Interviewer: What surface of the target does this binder cover?

Designer: A patch of aromatic side chains and exposed strand backbone, bordered by charged residues, on a CGGC domain protein from Eubacteriales. The 84-residue minibinder lays its second and third helices across it. All structures and binding effects here are computed predictions, not experimental measurements.

Interviewer: The target sequence is: MEKEIKKIAILHCKKSGRVCTGAACFRAFYDRKKSFEQYEGQPVELSAYFDCNGCEADKLNDPGFTEKLERMKEEHVDRIHIGKCCLARCEQLNQMKEAMDRVGLSYVEGTH

The starting binder is: SDDEFTDADEALAEEIADAVVEEENRAGGDDDFDLDSDDRQTIYMQIFMQVVQQQMRENFGGKSVEWQDKLARRALDLFLERIS

Predicted starting complex, target first:
Amino acid sequence: MEKEIKKIAILHCKKSGRVCTGAACFRAFYDRKKSFEQYEGQPVELSAYFDCNGCEADKLNDPGFTEKLERMKEEHVDRIHIGKCCLARCEQLNQMKEAMDRVGLSYVEGTH
Amino acid sequence: SDDEFTDADEALAEEIADAVVEEENRAGGDDDFDLDSDDRQTIYMQIFMQVVQQQMRENFGGKSVEWQDKLARRALDLFLERIS
Repeated sequence: MEKEIKKIAILHCKKSGRVCTGAACFRAFYDRKKSFEQYEGQPVELSAYFDCNGCEADKLNDPGFTEKLERMKEEHVDRIHIGKCCLARCEQLNQMKEAMDRVGLSYVEGTH
Repeated sequence: SDDEFTDADEALAEEIADAVVEEENRAGGDDDFDLDSDDRQTIYMQIFMQVVQQQMRENFGGKSVEWQDKLARRALDLFLERIS
């Protein structure tokens, strides 16, 4: 019943590139630090780095965001790490989680 | 551990970073990139991820996870230096 994690993705905030530039997330992943400590020594692939498409649309009614999630499901992404920038700033965090639930994607909060 | 990072490995990291820069230049075309700064950083990191994963699959599949992570980590730093 336990699923082996082989592929992960990182969701980051589109609104501000300064908050999560990707560098800290990628460093943490390759160093297996912070939220990625659970993967120490495991052949886990970072297979997607994607944004929320911005704040203009309700994330439950954002066809582009839903399509990103559906493609990741088709590509067998096992877990989405919700970036620190989203956790700190996103007013639609719960909507994004619900969108992931609707597609059947697992997620965890945190990167670096 | 037995997977020490050597001078040859440093040279591989340099080659990977150069390959990422070359792919970024090909994808962007030139300085007239029509993306805002938020999209630009995402695209840079996507290109990095894509090139590194291709390198690991094609050339380094027999190496340990720890070695592959060290190589990718060093290539990341070199790439970020090149585009800073």

The first design is Q41M/L76I/L80I. Is it a weaker or stronger partner?

Designer: The binder's Gln41 rests on the target's Thr21, Leu76 on Phe26 and Arg27, and Leu80 on Ala23; changes are always in the binder, and their contact partners in the target. Apparently neither: predicted binding is similar, so the start remains our reference, the best design so far. Met41 and Ile80 keep those contacts, while Ile76 only grazes the surface.

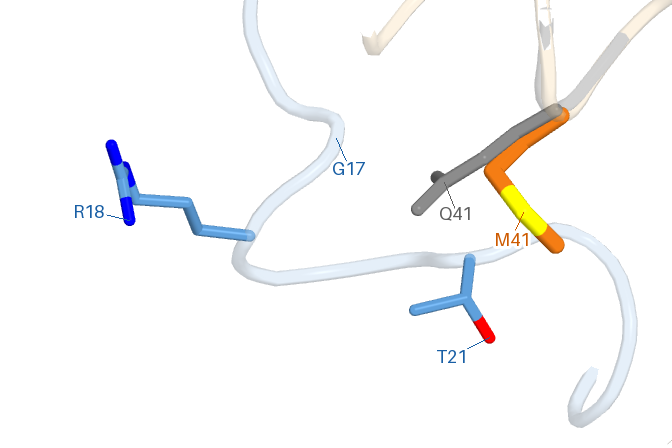
Q41M is shown with the old side chain gray, the new one orange, and target Gly17, Arg18 and Thr21 blue. These views use one predicted model apiece and draw its polar contacts as dashes; the description keeps to bonds found in a majority of the models.

Interviewer: Following D69T/D77E, how does binding compare?

Designer: These helix 3 aspartates form salt bridges, Asp69 with target Arg32 and Asp77 with Arg27. Predicted binding is far worse than the reference's, and no reliable pose emerges. Threonine removes a charge and glutamate moves one outward, so either could upset the pairing.

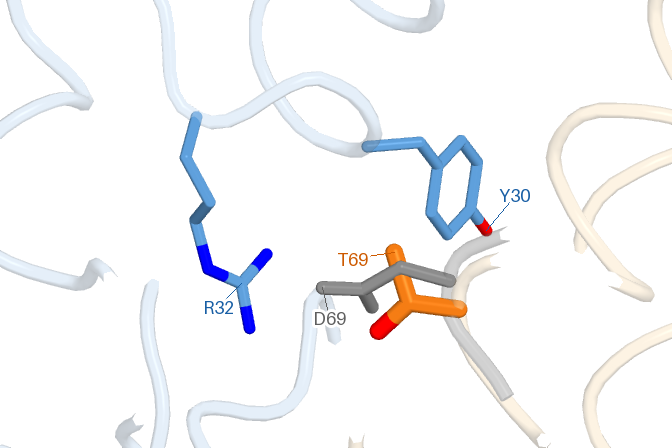
D69T is shown with target Tyr30 and Arg32.

Interviewer: Is E66D/A72I tolerated without loss of affinity?

Designer: In helix 3, Glu66 has no lasting contact, while Ala72 sits against target Tyr30. No, much of the predicted affinity is lost. The binder cannot be placed with confidence, perhaps because branched isoleucine crowds the tyrosine ring.

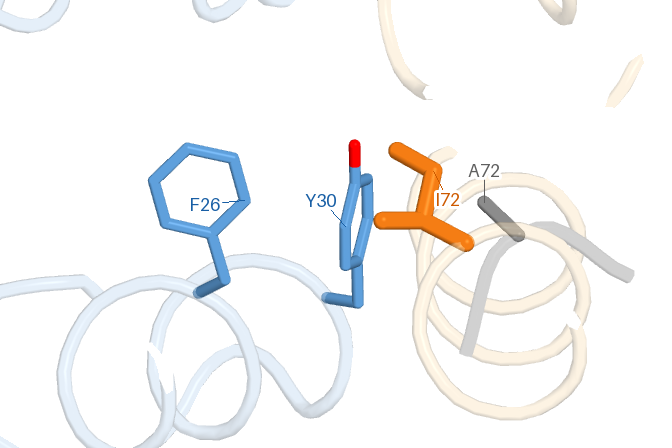
A72I is overlaid on the reference pose beside target Phe26 and Tyr30.

Interviewer: With M49Y/L76Q, does the binder become less sticky?

Designer: Met49, in helix 2, nestles between target Phe26 and the stretch from Leu46 to Tyr49; Leu76 also covers Phe26. Yes, far less sticky in the prediction, with no dependable pose. A rigid ring may not fit where methionine bends, and polar glutamine may cover Phe26 poorly.

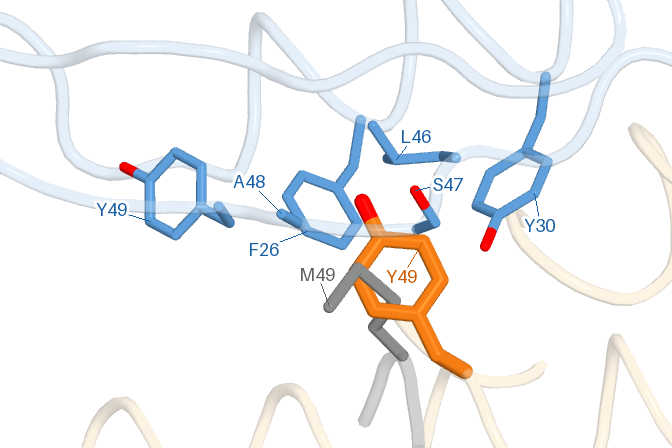
M49Y is overlaid on the reference pose near target Phe26, Leu46 and Tyr49.

Interviewer: What would you expect D39I/A72G/L76Y to do to binding?

Designer: Asp39, in helix 2, pairs with target Lys14, though it lies near the like-charged Asp51. Ala72 and Leu76 meet the aromatic patch. I expect much weaker binding. The pose is uncertain, but a lost salt bridge or an oversized Tyr76 could be responsible.

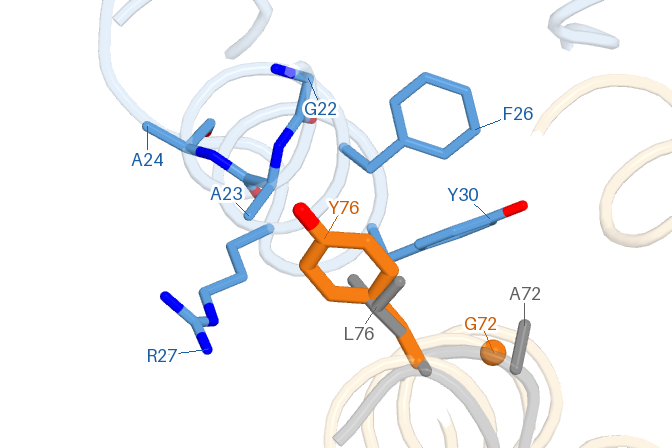
L76Y and A72G are overlaid on the reference pose near target Phe26, Arg27 and Tyr30.

Interviewer: Say what T42S/F48Y/D69Y does to the interaction.

Designer: Thr42 hydrogen-bonds to target His12 and touches Tyr49, Phe48 lies against Phe26 and Tyr30, and Asp69 pairs with Arg32. The modelled interaction loosens greatly, leaving no convincing pose. Losing a methyl group, burying a hydroxyl and breaking a salt bridge could each contribute.

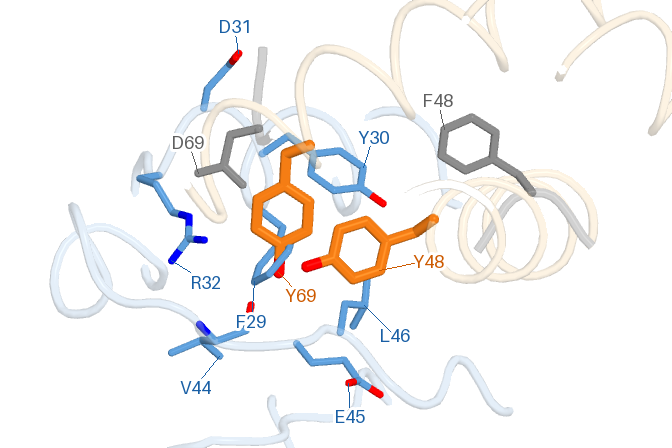
D69Y and F48Y are overlaid on the reference pose near target Tyr30, Arg32 and Leu46.

Interviewer: Is E23A/A72G a weaker or stronger partner?

Designer: Glu23, in helix 1, has no regular target partner, and Ala72 touches Tyr30. Neither, by prediction. Gly72 only brushes the ring, suggesting that this position can shrink and that glycine alone does not explain the D39I/A72G/L76Y result.

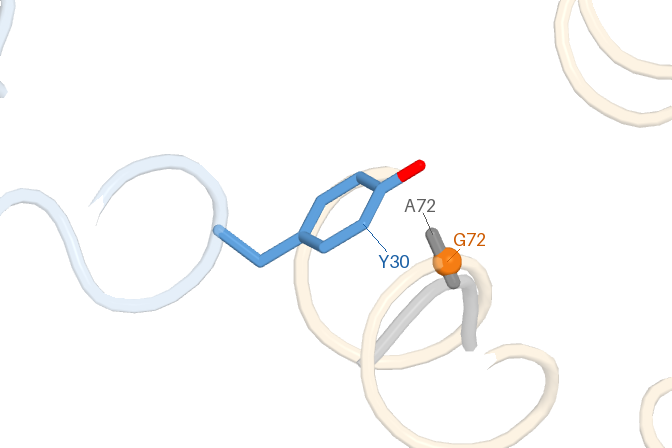
A72G is shown beside target Tyr30.

Interviewer: Following Q41N/Q53R/L80M, how does the binder compare?

Designer: Gln41 touches target Thr21, and Leu80 touches Ala23. Gln53, in helix 2, leans on Glu45 and hydrogen-bonds to the Leu46 backbone. This design is predicted to bind better and becomes the reference.

Asn41 keeps Thr21 and adds hydrogen bonds to the backbone of Gly17 and Cys20, so the shorter amide seems to suit that target loop. Arg53 forms a salt bridge with Glu45 and now bonds to the Ser47 backbone. Flexible Met80 reaches both Thr21 and Ala23. Any of these could supply the gain.

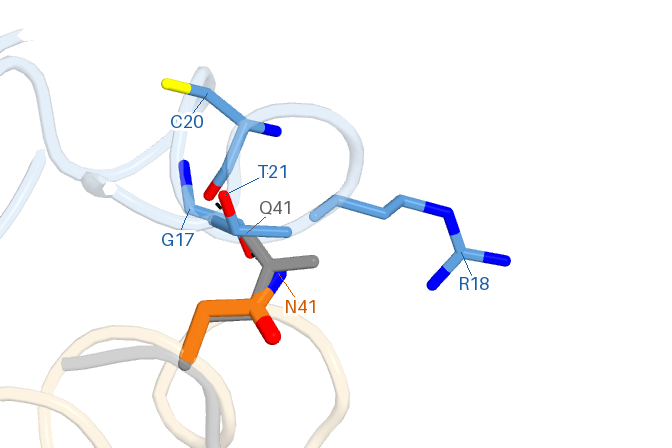
Q41N is shown with target Gly17, Arg18, Cys20 and Thr21.

Interviewer: Is G29A/Q55A/K63R tolerated on that new reference?

Designer: Gly29 and Lys63 sit in loops and Gln55 in helix 2, none consistently touching the target. Yes, predicted affinity is about unchanged. The replacements gain no lasting contacts, which probably explains it, and they are not kept.

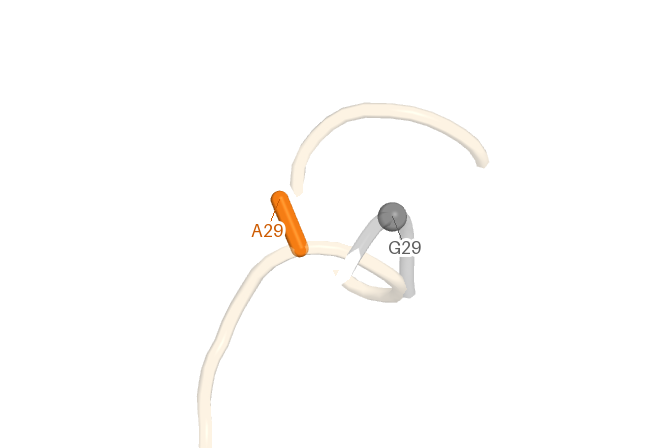
G29A is shown with the old binder overlaid on the new pose and no target residue close enough to draw.

Interviewer: With D2P/A19L, does the binder become less sticky?

Designer: Neither Asp2, in the opening loop, nor Ala19, in helix 1, engages the target. No, it is predicted to be stickier, and both changes join the reference. The new residues also stay off the interface, and binder Glu66 now approaches the like-charged target Glu40, so the contacts do not explain the gain.

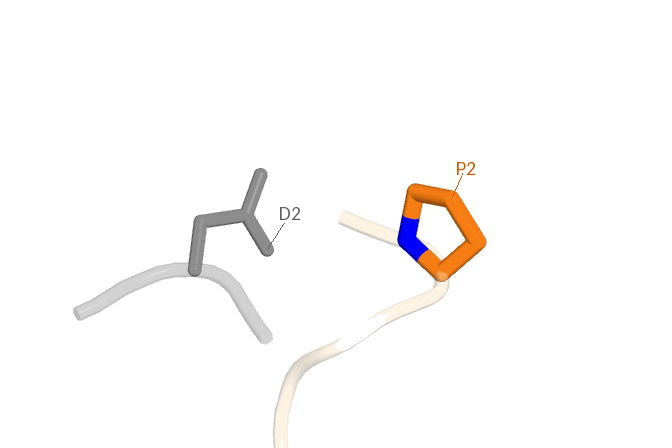
D2P is shown with the old binder overlaid on the new pose and no target residue within drawing range.

Interviewer: What would you expect from D38E/K63R?

Designer: In this reference, the loop residue Asp38 forms a salt bridge with target Arg18, while Lys63 has no partner. Probably nothing: computed binding is similar, and the reference stays. Glu38 touches Gly17 and Arg18 without the bridge, suggesting that this pairing is dispensable.

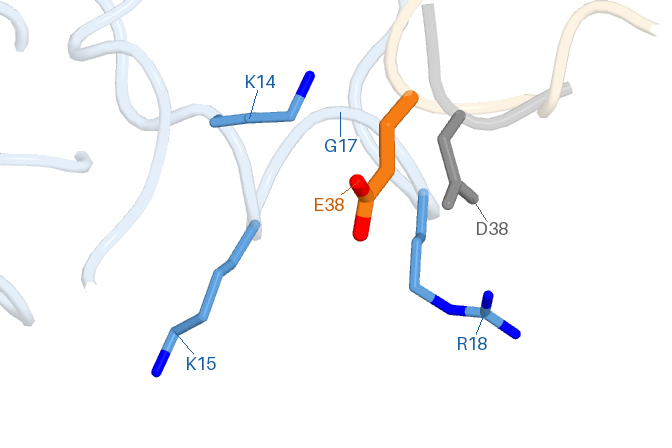
D38E is shown with target Lys14, Lys15, Gly17 and Arg18.

Interviewer: Say what F48Y/V52I does to the interaction.

Designer: In helix 2, Phe48 meets target Phe26 and Tyr30, and Val52 just skims Tyr30. The predicted interaction loosens sharply, with no trustworthy pose. Both changes look conservative, but this patch may lack room for an extra hydroxyl or methyl group, and burying a hydroxyl without a partner is costly.

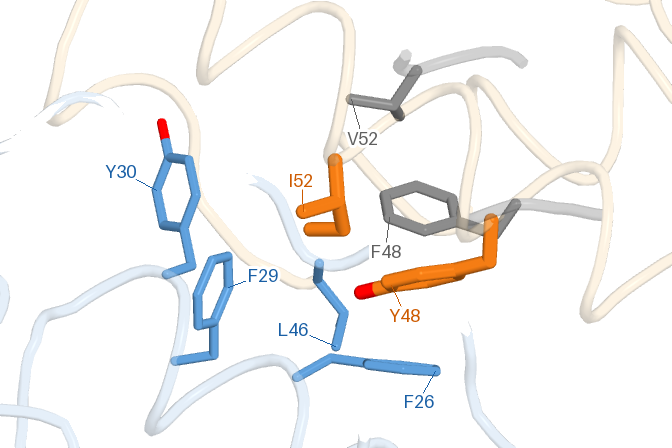
F48Y and V52I are shown with target Phe26, Phe29, Tyr30 and Leu46.

Interviewer: Is M45L/R53G/M80F a weaker or stronger partner?

Designer: Met45, in helix 2, covers target Gly22, Phe26 and Tyr49. Arg53 holds Glu45 and Ser47, and Met80 spans Thr21 and Ala23. Much weaker, the prediction suggests, and the placement is unresolved. Glycine removes the salt bridge and can destabilize a helix, while leucine and phenylalanine may adapt less readily than methionine.

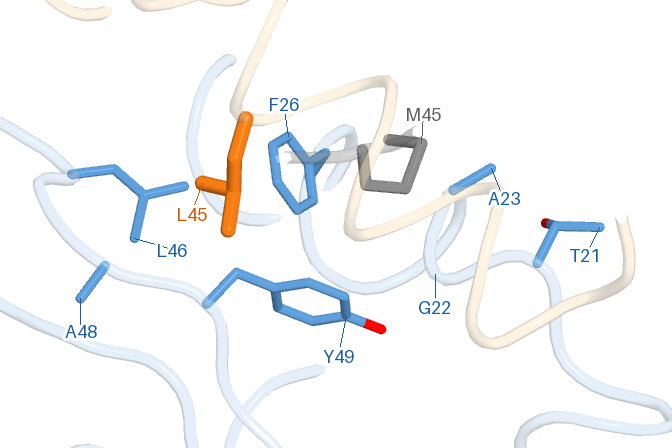
M45L is overlaid on the reference pose near target Gly22, Phe26 and Tyr49.

Interviewer: Following D69S/R73Y, how does binding compare?

Designer: Asp69 pairs with target Arg32. Arg73, one helical turn along, pairs with Asp31 despite lying near the positive Arg27. Predicted binding is far worse. Ser69 hydrogen-bonds to the Tyr30 backbone and Tyr73 rests on Arg27 and Asp31, but those contacts apparently cannot replace the salt bridges.

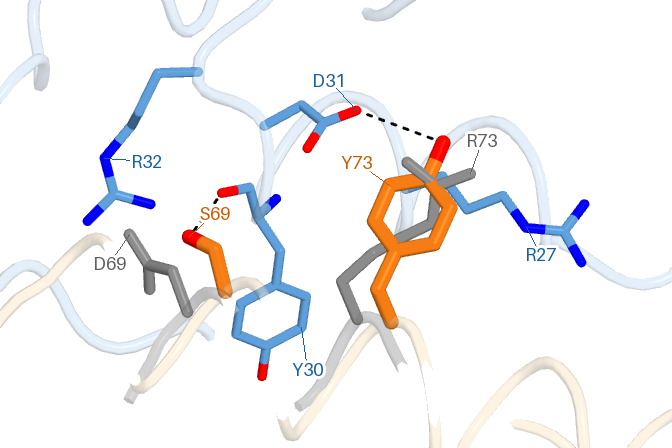
R73Y and D69S are shown with target Arg27, Tyr30, Asp31 and Arg32.

Interviewer: Is N41L/D69F/R73N tolerated without loss of affinity?

Designer: Asn41 bonds to the target backbone at Gly17 and Cys20, while Asp69 and Arg73 pair with Arg32 and Asp31. No, predicted affinity falls steeply, and no clear pose remains. Leucine's side chain cannot hydrogen-bond and both charges are gone, so lost polar contacts are a likely cause.

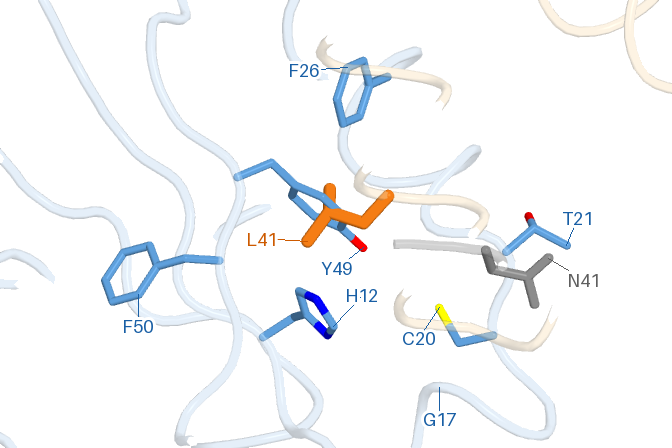
N41L is overlaid on the reference pose near target Gly17, Cys20 and Thr21.

Interviewer: With R73A/D77Q/M80K, does the binder become less sticky?

Designer: Along helix 3, Arg73 pairs with target Asp31, Asp77 pairs with Arg27, and Met80 covers Thr21 and Ala23. Yes, far less sticky as modelled, without a credible pose. Neutral replacements cannot make those bridges, and lysine may be uncomfortable against nonpolar Ala23.

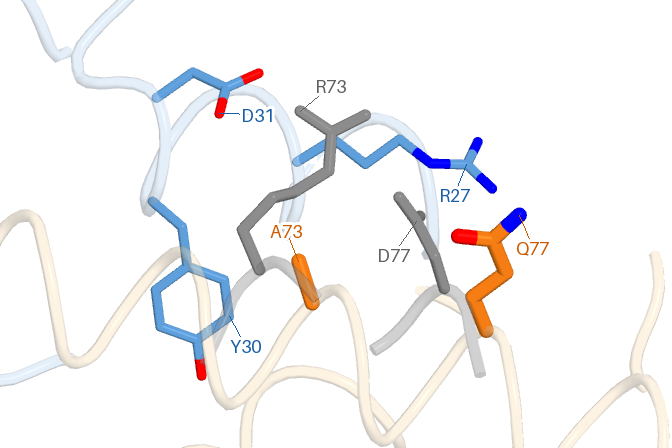
R73A and D77Q are overlaid on the reference pose near target Arg27, Tyr30 and Asp31.

Interviewer: What would you expect V52A/R73Q/L76Y to do?

Designer: Val52 lightly touches target Tyr30, Arg73 pairs with Asp31, and Leu76 sits among Phe26, Arg27 and Tyr30. I expect it to weaken binding greatly. With the pose in doubt, I can only infer that the missing charge or crowding by tyrosine matters.

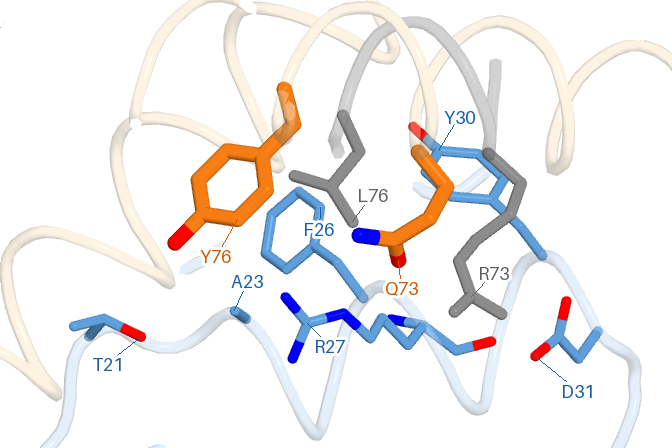
R73Q and L76Y are overlaid on the reference pose near target Phe26, Arg27, Tyr30 and Asp31.

Interviewer: Say what F60R/A72G does to the interaction.

Designer: Phe60, in a loop, has no persistent contact, and Ala72 meets target Tyr30. Nothing notable: the predicted interaction holds, and the reference stays. Arg60 finds no partner and Gly72 scarcely reaches Tyr30. Binder Arg73 now leans on that ring, possibly compensating.

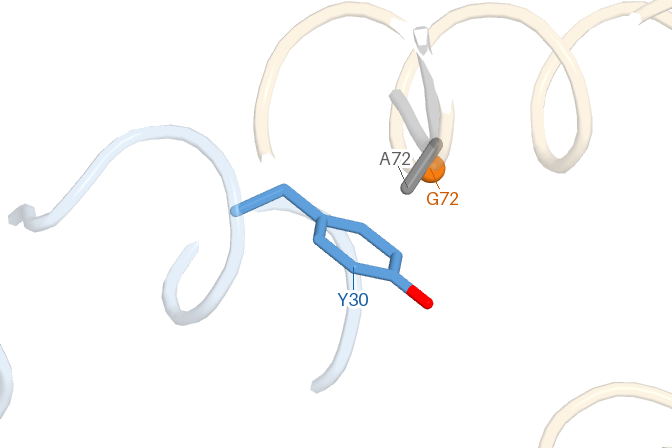
A72G is shown next to target Tyr30.

Interviewer: Which design comes out best overall?

Designer: The predictions favor the one carrying D2P/A19L/Q41N/Q53R/L80M, which has a confidently modelled interface. Its sequence is: SPDEFTDADEALAEEIADLVVEEENRAGGDDDFDLDSDDRNTIYMQIFMQVVRQQMRENFGGKSVEWQDKLARRALDLFMERIS

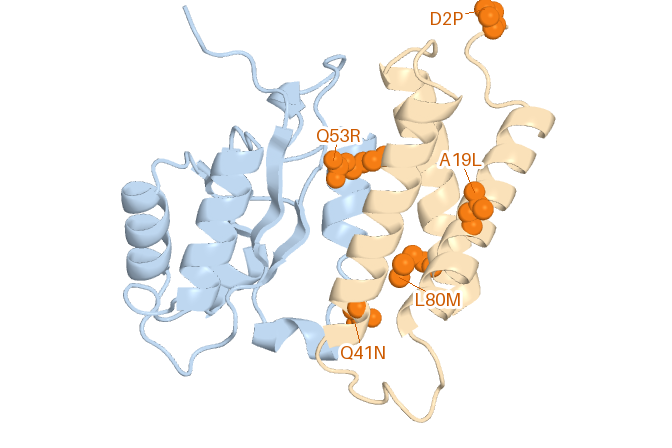
The final complex shows the target pale blue, the binder pale orange, and side chains that differ from the start as orange spheres.

Interviewer: So what does this target want from a binder?

Designer: The predictions favor a closely fitted nonpolar center, with binder Met45, Phe48, Met49 and Leu76 around target Phe26. Position 72, facing Tyr30, does well with alanine or glycine, and isoleucine appears acceptable at 76.

Around that center, they favor hydrogen bonds from binder Asn41, Gln46 and Arg53 to the target backbone and from Thr42 to His12, with an aliphatic side chain such as Met80 over Ala23. They also favor complementary charges: binder Asp39 with target Lys14, Arg53 and Arg57 with Glu45, Asp69 with Arg32, Arg73 with Asp31, and Asp77 with Arg27.

They disfavor added bulk or polarity in the center and removal of the helix 3 salt bridges. Because the changes come in groups, these patterns are better supported than a verdict on any single residue.